# Fitting an antibody Fv to a Cnuibacter physcomitrellae toxin

The antibody covered a mixed surface of helix, strand and loop on a toxin from Cnuibacter physcomitrellae. Leucines and an isoleucine formed a hydrophobic patch there, with arginines, acidic side chains and histidines around it. All structures and binding outcomes described here were computational predictions, and none was measured.

Target sequence: MGRTYWVQSAAKHGVAREDVMHVVDRPELVIRDFDPPRPPSTGRVDLYVGHTADGTLLEVLLDVDAVAERVTVFHAMPLRRSIAERAIRMARERQ

Starting design: VH: EVQLVESGAEVVKPGASVKMSCKASGYTFTSYYMHWIKQTPGQGLEWIGAINPGDGGTSYTQKFKVKATLTSDKSSSTAYMQLSSLTSEDSAVYFCARNMYGFRSILEYWGQGTSVTVSS VL: DIVMTQSPASLTVSLGQRATISCRASKSRSPNYEPSVHWYQQRPGQPPKLLIYLDSLLQSGVPARFNGSGSGTDFTLNIHPVEEEDAATYYCQHFYGYTITFGSGTKLEIK

Co-folded model of the target and the binder:
């Protein structure tokens, strides 16, 4: 993983950056291409699901620009059921 | 298909140890946690702990940290639990269970249970 | 540690009616209440079977008459209409701090 960047929306739900990094470093579930690219970025949007050090389950969205070797965190919050259901369905379909 | 096959029933004396097994098949053994759960009549289910066969990492409920030891063998896709210094309170059915992909706490597949009876 | 209080301890329901089982966590985990509760069915002589996960999501192969709901500290499993094969003990389960905690169980009998 290249250099990690953070935009304002990543802080919107009060999740500390170190908690986000714990999830990104030790994810339980990664769904690549979870959402379409977010213009003007052409980066892949990936979902990471995992626990913080104290065991809180988070969803984290990353904008992955492989050409620039850049990863941007733009969303982090406690996992929502709708996101979990969608992620599980996508993972099963991609087997 | 995913299967968890546990070892057979044990009748043991107080003070002894017992080691039970849970042989996994139908999936990549090192990609999932294996959990162990105690069930006693009238007291329901108690989580003992879990092992990650991929790195050997374990976690335990405080009550079982001294009582139970979790190990695994990647080459045989088998998880083990040893219970030490047995007393009548350890008489129970012990289940192994595997988590749902991506969610370590969701116990999707269960073994049939190993009955342990501690008697004088 | 979180204590999961499950009620009632047992209930008897007529065939075709509704069974309602409650599970309460001793405290909430976060302001946004991430999904945290799973439900298991255990028929006599069998291992537990996953029914509902993440509060309300149905496991594959589980009939739609099973419904999970709730948030924060209060969670409910509903079975409607109740069928004879639903006679079993039901457990809720919570996960926090890398620790799994089960409710005490609810035995459902069908008359």
């Amino acid at each position: 993983m290249g250099r990690t960047y953070w935009v304002q929306s990543a802080a919107k739900h009060g999740v500390a950056r170190e908690d986000v990094m714990h999830v990104v470093d030790r994810p339980e579930l990664v769904i690549r291409d979870f959402d379409p690219p977010r213009p003007p970025s052409t980066g892949r949007v990936d979902l990471y699901v995992g626990h913080t050090a104290d065991g809180t389950l988070l969803e984290v969205l990353l904008d992955v620009d492989a050409v620039a070797e850049r990863v941007t965190v733009f969303h982090a919050m406690p996992l929502r059921r709708s996101i979990a259901e969608r992620a599980i369905r996508m993972a099963r379909e991609r087997q | 298909e995913v299967q968890l096959v546990e070892s057979g029933a044990e009748v043991v004396k107080p003070g002894a140890s017992v080691k039970m097994s849970c042989k996994a098949s139908g999936y990549t053994f090192t990609s999932y946690y294996m959990h162990w759960i105690k069930q006693t009549p009238g007291q329901g289910l108690e989580w003992i702990g879990a092992i990650n066969p991929g790195d050997g990492g374990t976690s335990y409920t405080q009550k079982f940290k001294v009582k139970a030891t979790l190990t695994s063998d990647k080459s045989s896709s088998t998880a083990y639990m040893q219970l030490s210094s047995l007393t009548s309170e350890d008489s129970a059915v012990y289940f192994c269970a595997r988590n749902m992909y991506g969610f370590r706490s969701i116990l999707e597949y269960w073994g049939q249970g190993t009955s342990v009876t501690v008697s004088s | 540690d979180i204590v999961m209080t499950q009620s009632p301890a047992s209930l008897t329901v007529s065939l075709g009616q509704r069974a309602t089982i409650s599970c309460r966590a001793s405290k909430s985990r976060s302001p946004n209440y991430e999904p945290s509760v799973h439900w298991y069915q255990q028929r006599p002589g069998q291992p537990p079977k996953l029914l509902i996960y993440l509060d309300s999501l149905l496991q594959s192969g589980v009939p739609a008459r099973f419904n999970g709901s709730g948030s924060g500290t209060d969670f409910t499993l509903n079975i409607h209409p109740v069928e004879e094969e639903d006679a079993a003990t039901y457990y809720c389960q919570h996960f926090y701090g890398y620790t799994i905690t089960f409710g005490s169980g609810t035995k459902l009998e069908i008359k």

Binder residues carry H: or L: for the heavy or light chain, and target residues have no prefix. Numbering is sequential along each chain.

## Trial 1

H:G102N, L:S30V and L:Y53F were made together. H:Gly102 in CDR-H3 grazed Glu28 and Leu29, L:Ser30 had no stable contact, and framework residue L:Tyr53 lay against Ile88.

Predicted affinity decreased sharply, so the starting design remained the current lead. The variant could not be placed reliably on the target, leaving no contacts to interpret.

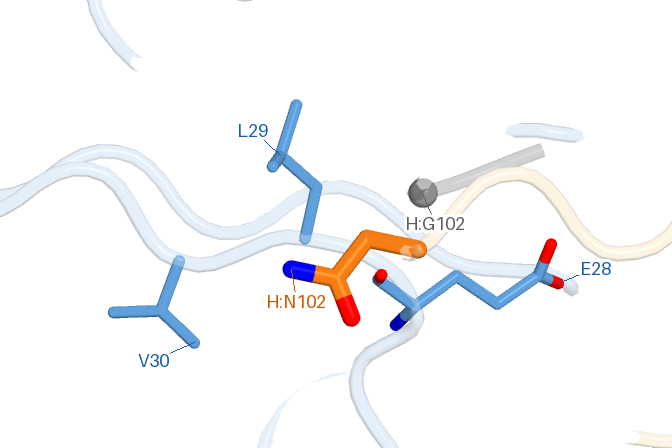
H:G102N near Glu28, Leu29 and Val30, with the old residue gray, the new one orange and the target blue. Each close-up shows one of several predicted models, with close polar atoms joined by dashes; only those that persist from model to model count as bonds in the text.

## Trial 2

The edits were H:Y101I, L:S36Y and L:L57M. H:Tyr101 rested on Leu29 and Ala91, L:Ser36 made no lasting contact, and L:Leu57 touched Glu85.

This variant scored far above the start and became the current lead, carrying all three edits forward. H:Ile101 met Ala91 and Gln95, and L:Met57 spanned Arg81 and Glu85. L:Tyr36 packed against Leu57 and Arg81 and hydrogen-bonded to the Leu79 backbone. The tyrosine plausibly filled space that serine could not reach, though its contribution was not isolated.

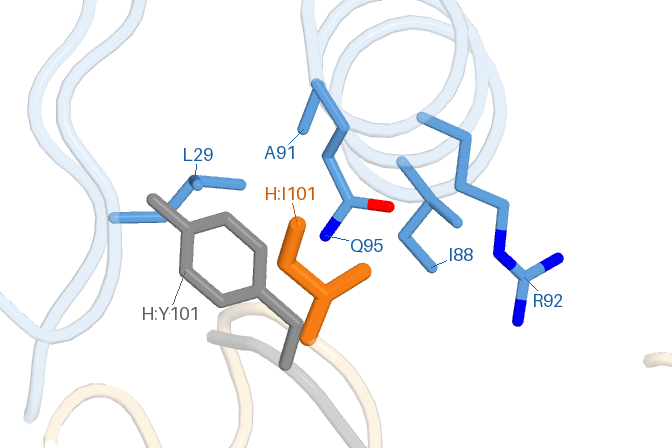
H:Y101I with Leu29, Ala91 and Gln95.

## Trial 3

H:M100W replaced a methionine that brushed Ile88 and Arg92, while L:Y36R replaced the tyrosine contacting Leu57, Leu79 and Arg81.

The pair was predicted to be strongly deleterious. H:Trp100 reached Ile88, and L:Arg36 kept the bond to Leu79, but the tyrosine's packing disappeared, as did the salt bridge from H:Glu108 to Arg92. A positive charge beside Arg81, or the tryptophan's bulk, may have been responsible.

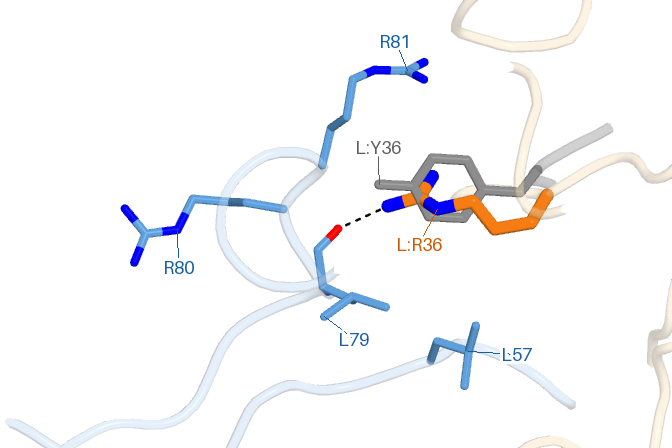
L:Y36R beside Leu57, Leu79 and Arg81.

## Trial 4

Next came H:G102R, H:F103G and L:L54Q. H:Gly102 skimmed Glu28 and Leu29, H:Phe103 nestled among Val49, Leu57, Leu79, Ala84 and Ile88, and L:Leu54 leaned on Arg81.

The variant heavily underperformed the current lead in silico and had no dependable pose. Removing the ring from the hydrophobic patch was a likely cost, inseparable here from the other edits.

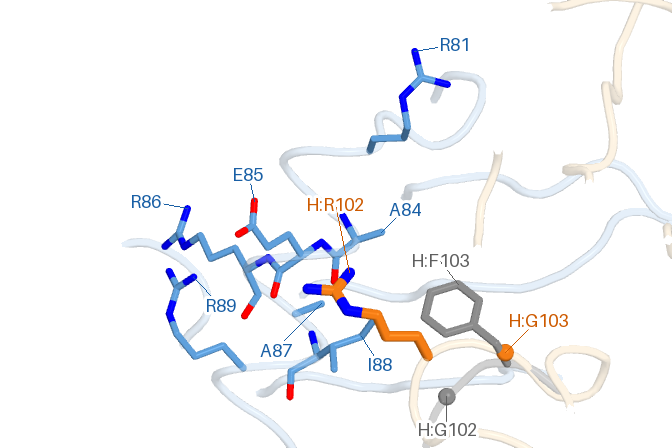
H:F103G and H:G102R laid onto the earlier design's pose, near Arg81, Ala84 and Ile88.

## Trial 5

H:M100F was paired with L:E34L. The methionine lightly touched Ile88 and Arg92, and the CDR-L1 glutamate had no consistent partner.

Predicted affinity increased, and both edits entered the current lead. H:Phe100 packed against Ile88, while L:Leu34 met Pro78 and bonded to Thr56 through its own backbone. Nearby, L:Ser30 reached Asp54 and L:Tyr33 settled on Asp54 and Gly55. Shedding a negative charge may have let the loop approach Asp54, although the phenylalanine could also have contributed.

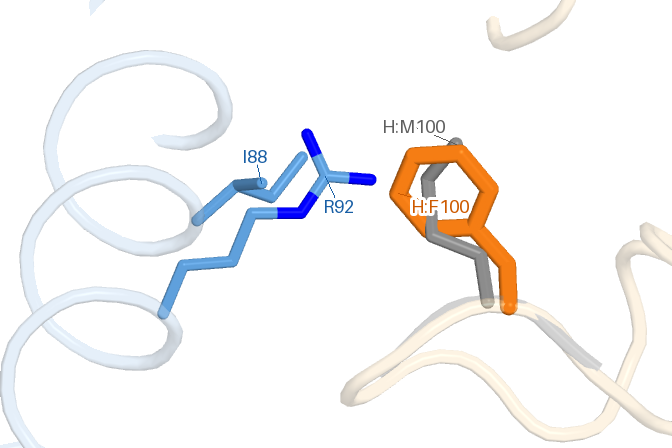
H:M100F next to Ile88 and Arg92.

## Trial 6

L:L34D changed the residue contacting Thr56 and Pro78. L:Y98F removed the hydroxyl from a CDR-L3 tyrosine that hydrogen-bonded to His22 and lay on Ala53.

The design scored far below the current lead. L:Asp34 held no stable contact, and L:Phe98 lost the His22 bond, only grazing His51, Thr52 and Ala53. Either the missing bond or the return of an acid to CDR-L1 could explain the drop.

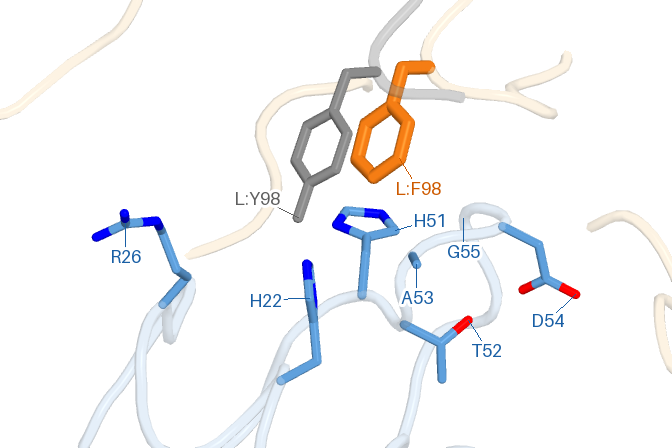
L:Y98F with His22, His51 and Ala53.

## Trial 7

H:F100L altered the ring on Ile88, and L:L34R the leucine at Thr56 and Pro78.

Together they were predicted to be neutral, and neither was kept. L:Arg34 preserved both contacts, suggesting that leucine itself was unnecessary. H:Leu100 only brushed Ile88 and Arg92, perhaps offset by L:Tyr53 packing against Ile88 and H:Ser105 bonding to His51.

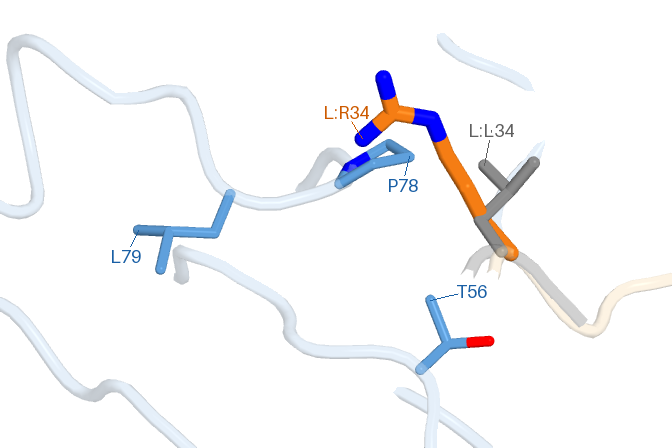
L:L34R alongside Thr56, Pro78 and Leu79.

## Trial 8

This trial combined L:L34Y with L:Y53V. L:Leu34 engaged Thr56 and Pro78, whereas L:Tyr53 by now only just reached Ile88.

Predicted affinity decreased. L:Tyr34 stayed on Pro78 without the Thr56 bond, L:Val53 made no steady contact, and L:Leu54 came off Arg81. The framework aromatic may have supported the adjacent CDR-L2, though the two edits were not separated.

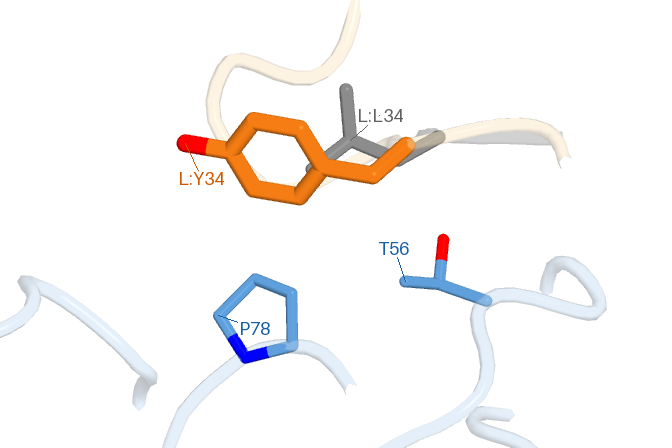
L:L34Y with Thr56 and Pro78.

## Trial 9

H:G102S gave a side chain to the glycine beside Glu28 and Leu29, and L:L54R replaced the leucine on Arg81.

The variant scored far below the current lead, with no trustworthy pose. Repulsion from Arg81 was one possible cause. However, all three variants that replaced H:Gly102 lacked a reliable pose, hinting that CDR-H3 needed glycine's small size or backbone freedom, although each carried other edits.

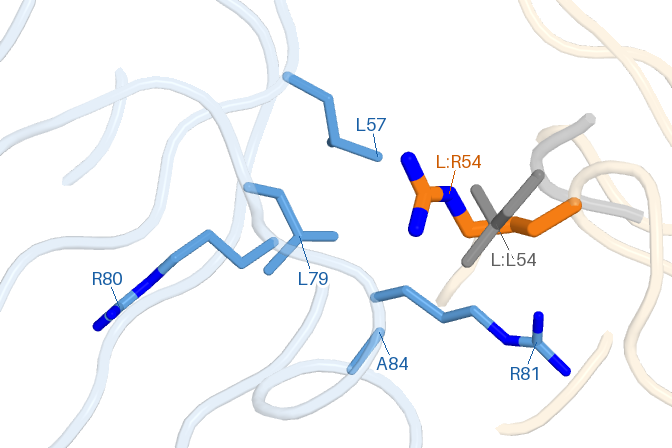
L:L54R near Leu79, Arg81 and Ala84.

## Trial 10

L:D55E lengthened the aspartate salt-bridged to Arg81, while L:F95N replaced a ring resting on His51.

Predicted affinity decreased steeply, and the binder shifted on the target. L:Glu55 scarcely reached Arg81, and L:Asn95 lost hold of His51. The salt bridge may have depended on side-chain length as well as charge, or losing the ring may have unseated the light chain.

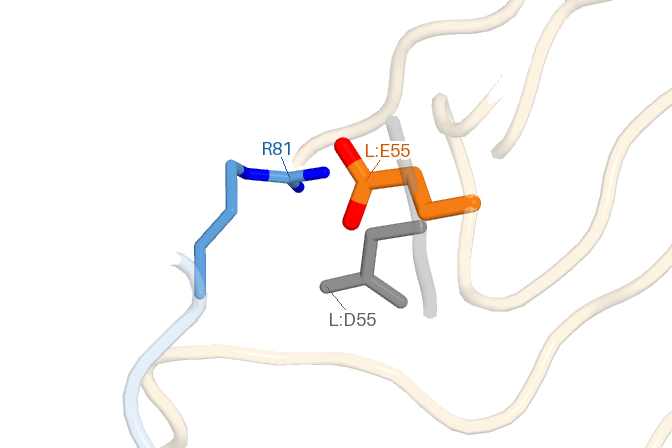
L:D55E beside Arg81.

## Trial 11

The edits were H:S105N and L:Y33T. The serine made glancing contact with His51, and the tyrosine covered Asp54 and Gly55.

This pair underperformed in silico. H:Asn105 still grazed His51, but L:Thr33 merely skimmed Thr56, and L:Ser30 and L:Leu34 lost their contacts. That broad loosening of CDR-L1 seemed the likelier cause.

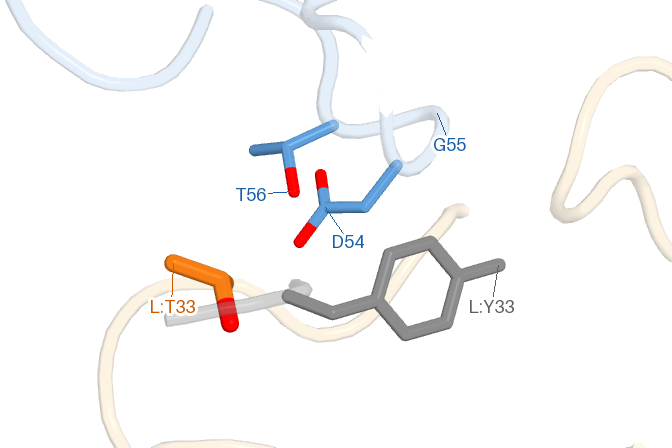
L:Y33T with Asp54, Gly55 and Thr56.

## Trial 12

H:R104Y, H:S105K and L:Y36T came together. H:Arg104 held Glu28 through packing, a salt bridge and a backbone hydrogen bond. H:Ser105 brushed His51, and L:Tyr36 engaged Leu57, Leu79 and Arg81.

The combination was predicted to be highly deleterious. H:Tyr104 kept only the packing on Glu28, H:Lys105 lay against His51, and L:Thr36 reached only Leu57. The H:Glu108 bridge to Arg92 also broke. New contacts, including a salt bridge from L:Arg29 to Asp54, apparently could not repay these losses.

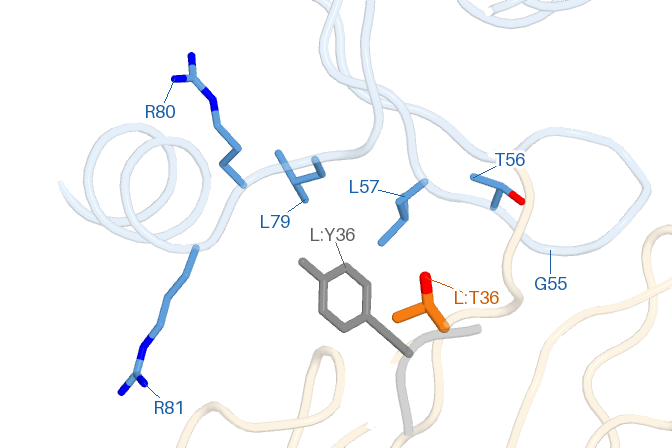
L:Y36T near Leu57, Leu79 and Arg81.

## Trial 13

L:L34H exchanged the leucine at Thr56 and Pro78, and L:S56A trimmed a serine hydrogen-bonded to Arg81.

Predicted affinity was essentially unchanged, and the current lead stood. L:His34 packed against Pro78 and L:Ala56 against Arg81. Both hydrogen bonds were gone, so they were probably minor, or were balanced by a new one from H:Ser105 to His51.

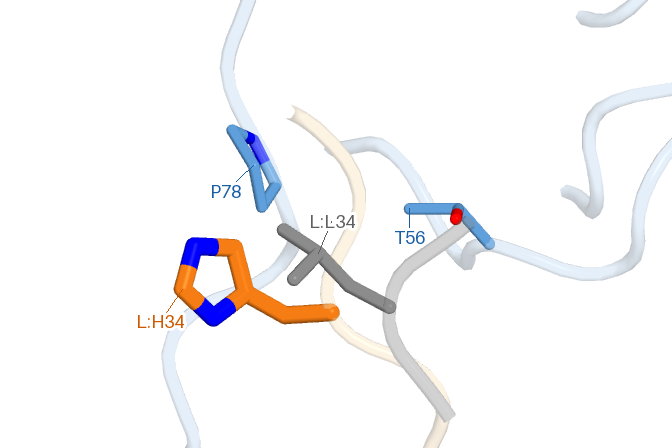
L:L34H beside Thr56 and Pro78.

## Trial 14

L:L34M and L:L54W replaced two leucines, the first contacting Thr56 and Pro78, the second Arg81.

In silico, the variant underperformed by a wide margin. L:Met34 retained only Pro78. L:Trp54 reached Leu57, Leu79 and Ala84, but L:Tyr36 lost its Leu79 bond and its packing on Arg81. The large indole probably gained its contacts by displacing a more useful neighbor.

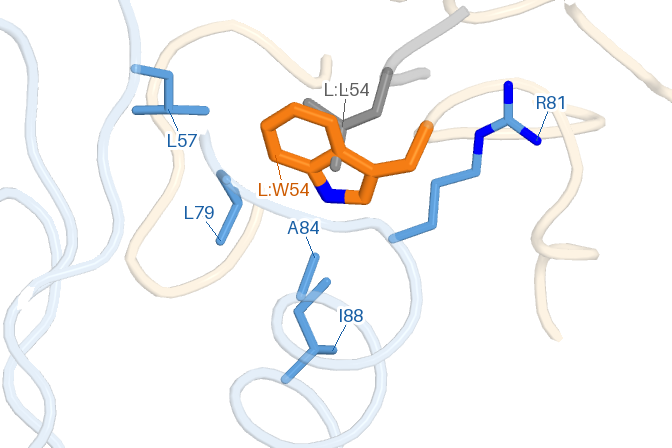
L:L54W among Leu57, Leu79, Arg81 and Ala84.

## Trial 15

L:L34P put proline in place of the leucine at Thr56 and Pro78, and L:Y53F took the hydroxyl off the tyrosine grazing Ile88.

The variant scored about level with the current lead and was not adopted. L:Pro34 had no stable contact, L:Phe53 packed against Ile88, and L:Tyr33 traded Asp54 and Gly55 for Val15 and Thr56. The contacts of L:Leu34 therefore looked replaceable.

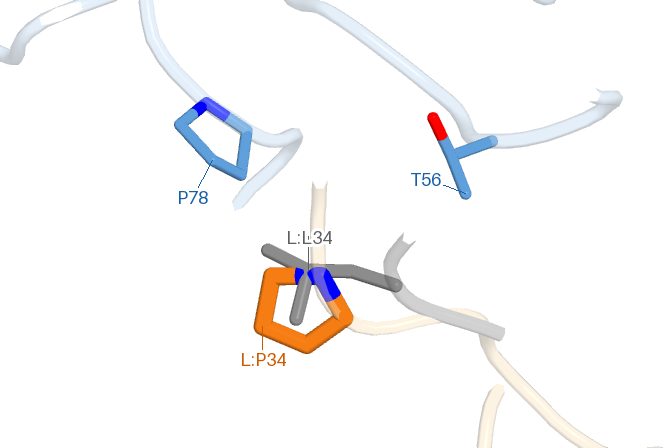
L:L34P near Thr56 and Pro78.

## Trial 16

L:Y96R and L:G97K changed neighbors in CDR-L3. L:Tyr96 lay on Asp54, and L:Gly97 shared a backbone-to-backbone hydrogen bond with it.

The pair was predicted to be beneficial and joined the current lead. L:Lys97 kept that bond, L:Arg96 only brushed Asp54 and Gly55, and the L:Asn32 backbone gained a bond to Thr56. Positive charge near Asp54 may have helped, but no new salt bridge appeared, so the contacts explained the gain only partly.

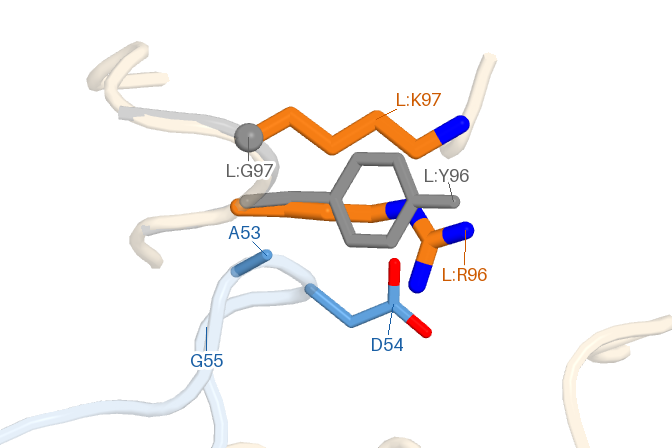
L:G97K and L:Y96R with Ala53, Asp54 and Gly55.

## The resulting design and what the predictions favored

The best design came from trial 16 and scored far above the start, with a confidently predicted interface. It carried H:M100F, H:Y101I, L:E34L, L:S36Y, L:L57M, L:Y96R and L:G97K.

Final design: VH: EVQLVESGAEVVKPGASVKMSCKASGYTFTSYYMHWIKQTPGQGLEWIGAINPGDGGTSYTQKFKVKATLTSDKSSSTAYMQLSSLTSEDSAVYFCARNFIGFRSILEYWGQGTSVTVSS VL: DIVMTQSPASLTVSLGQRATISCRASKSRSPNYLPYVHWYQQRPGQPPKLLIYLDSMLQSGVPARFNGSGSGTDFTLNIHPVEEEDAATYYCQHFRKYTITFGSGTKLEIK

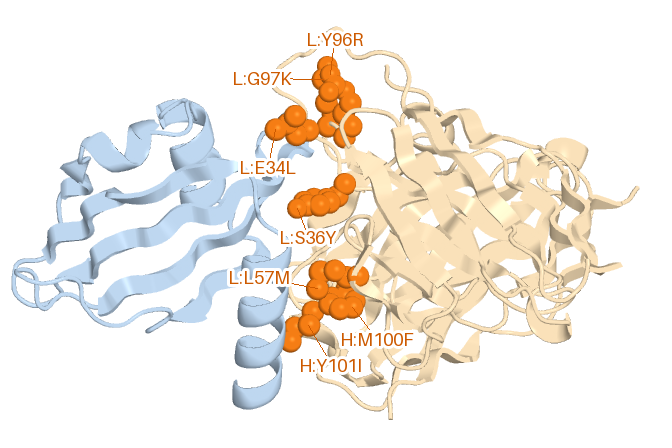
The whole final complex, with the target pale blue, the binder pale orange and side chains that differ from the start as orange spheres.

Because edits always came in groups, preferences at single positions remained inferences. The predictions favored a hydrophobic CDR-H3, with H:Phe103 on the patch of Val49, Leu57, Leu79 and Ile88, H:Phe100 or a leucine near Ile88, and H:Ile101 against Ala91. Around that core, they favored complementary charges: H:Arg104 at Glu28, H:Glu108 at Arg92, the short L:Asp55 at Arg81, and basic CDR-L3 residues near Asp54.

On the light chain, they favored L:Tyr36, which combined packing with a bond to the Leu79 backbone, and the nonpolar L:Leu54 and L:Met57 along Arg81. Aromatic rings were preferred at L:Tyr33, L:Tyr53, L:Phe95 on His51 and L:Tyr98 at His22, whereas L:Leu34 could give way to arginine, histidine or proline.

The predictions argued against replacing H:Gly102, stripping out these rings, placing an acid at L:34, adding positive charge beside Arg81, or crowding L:Tyr36 with a bulky neighbor.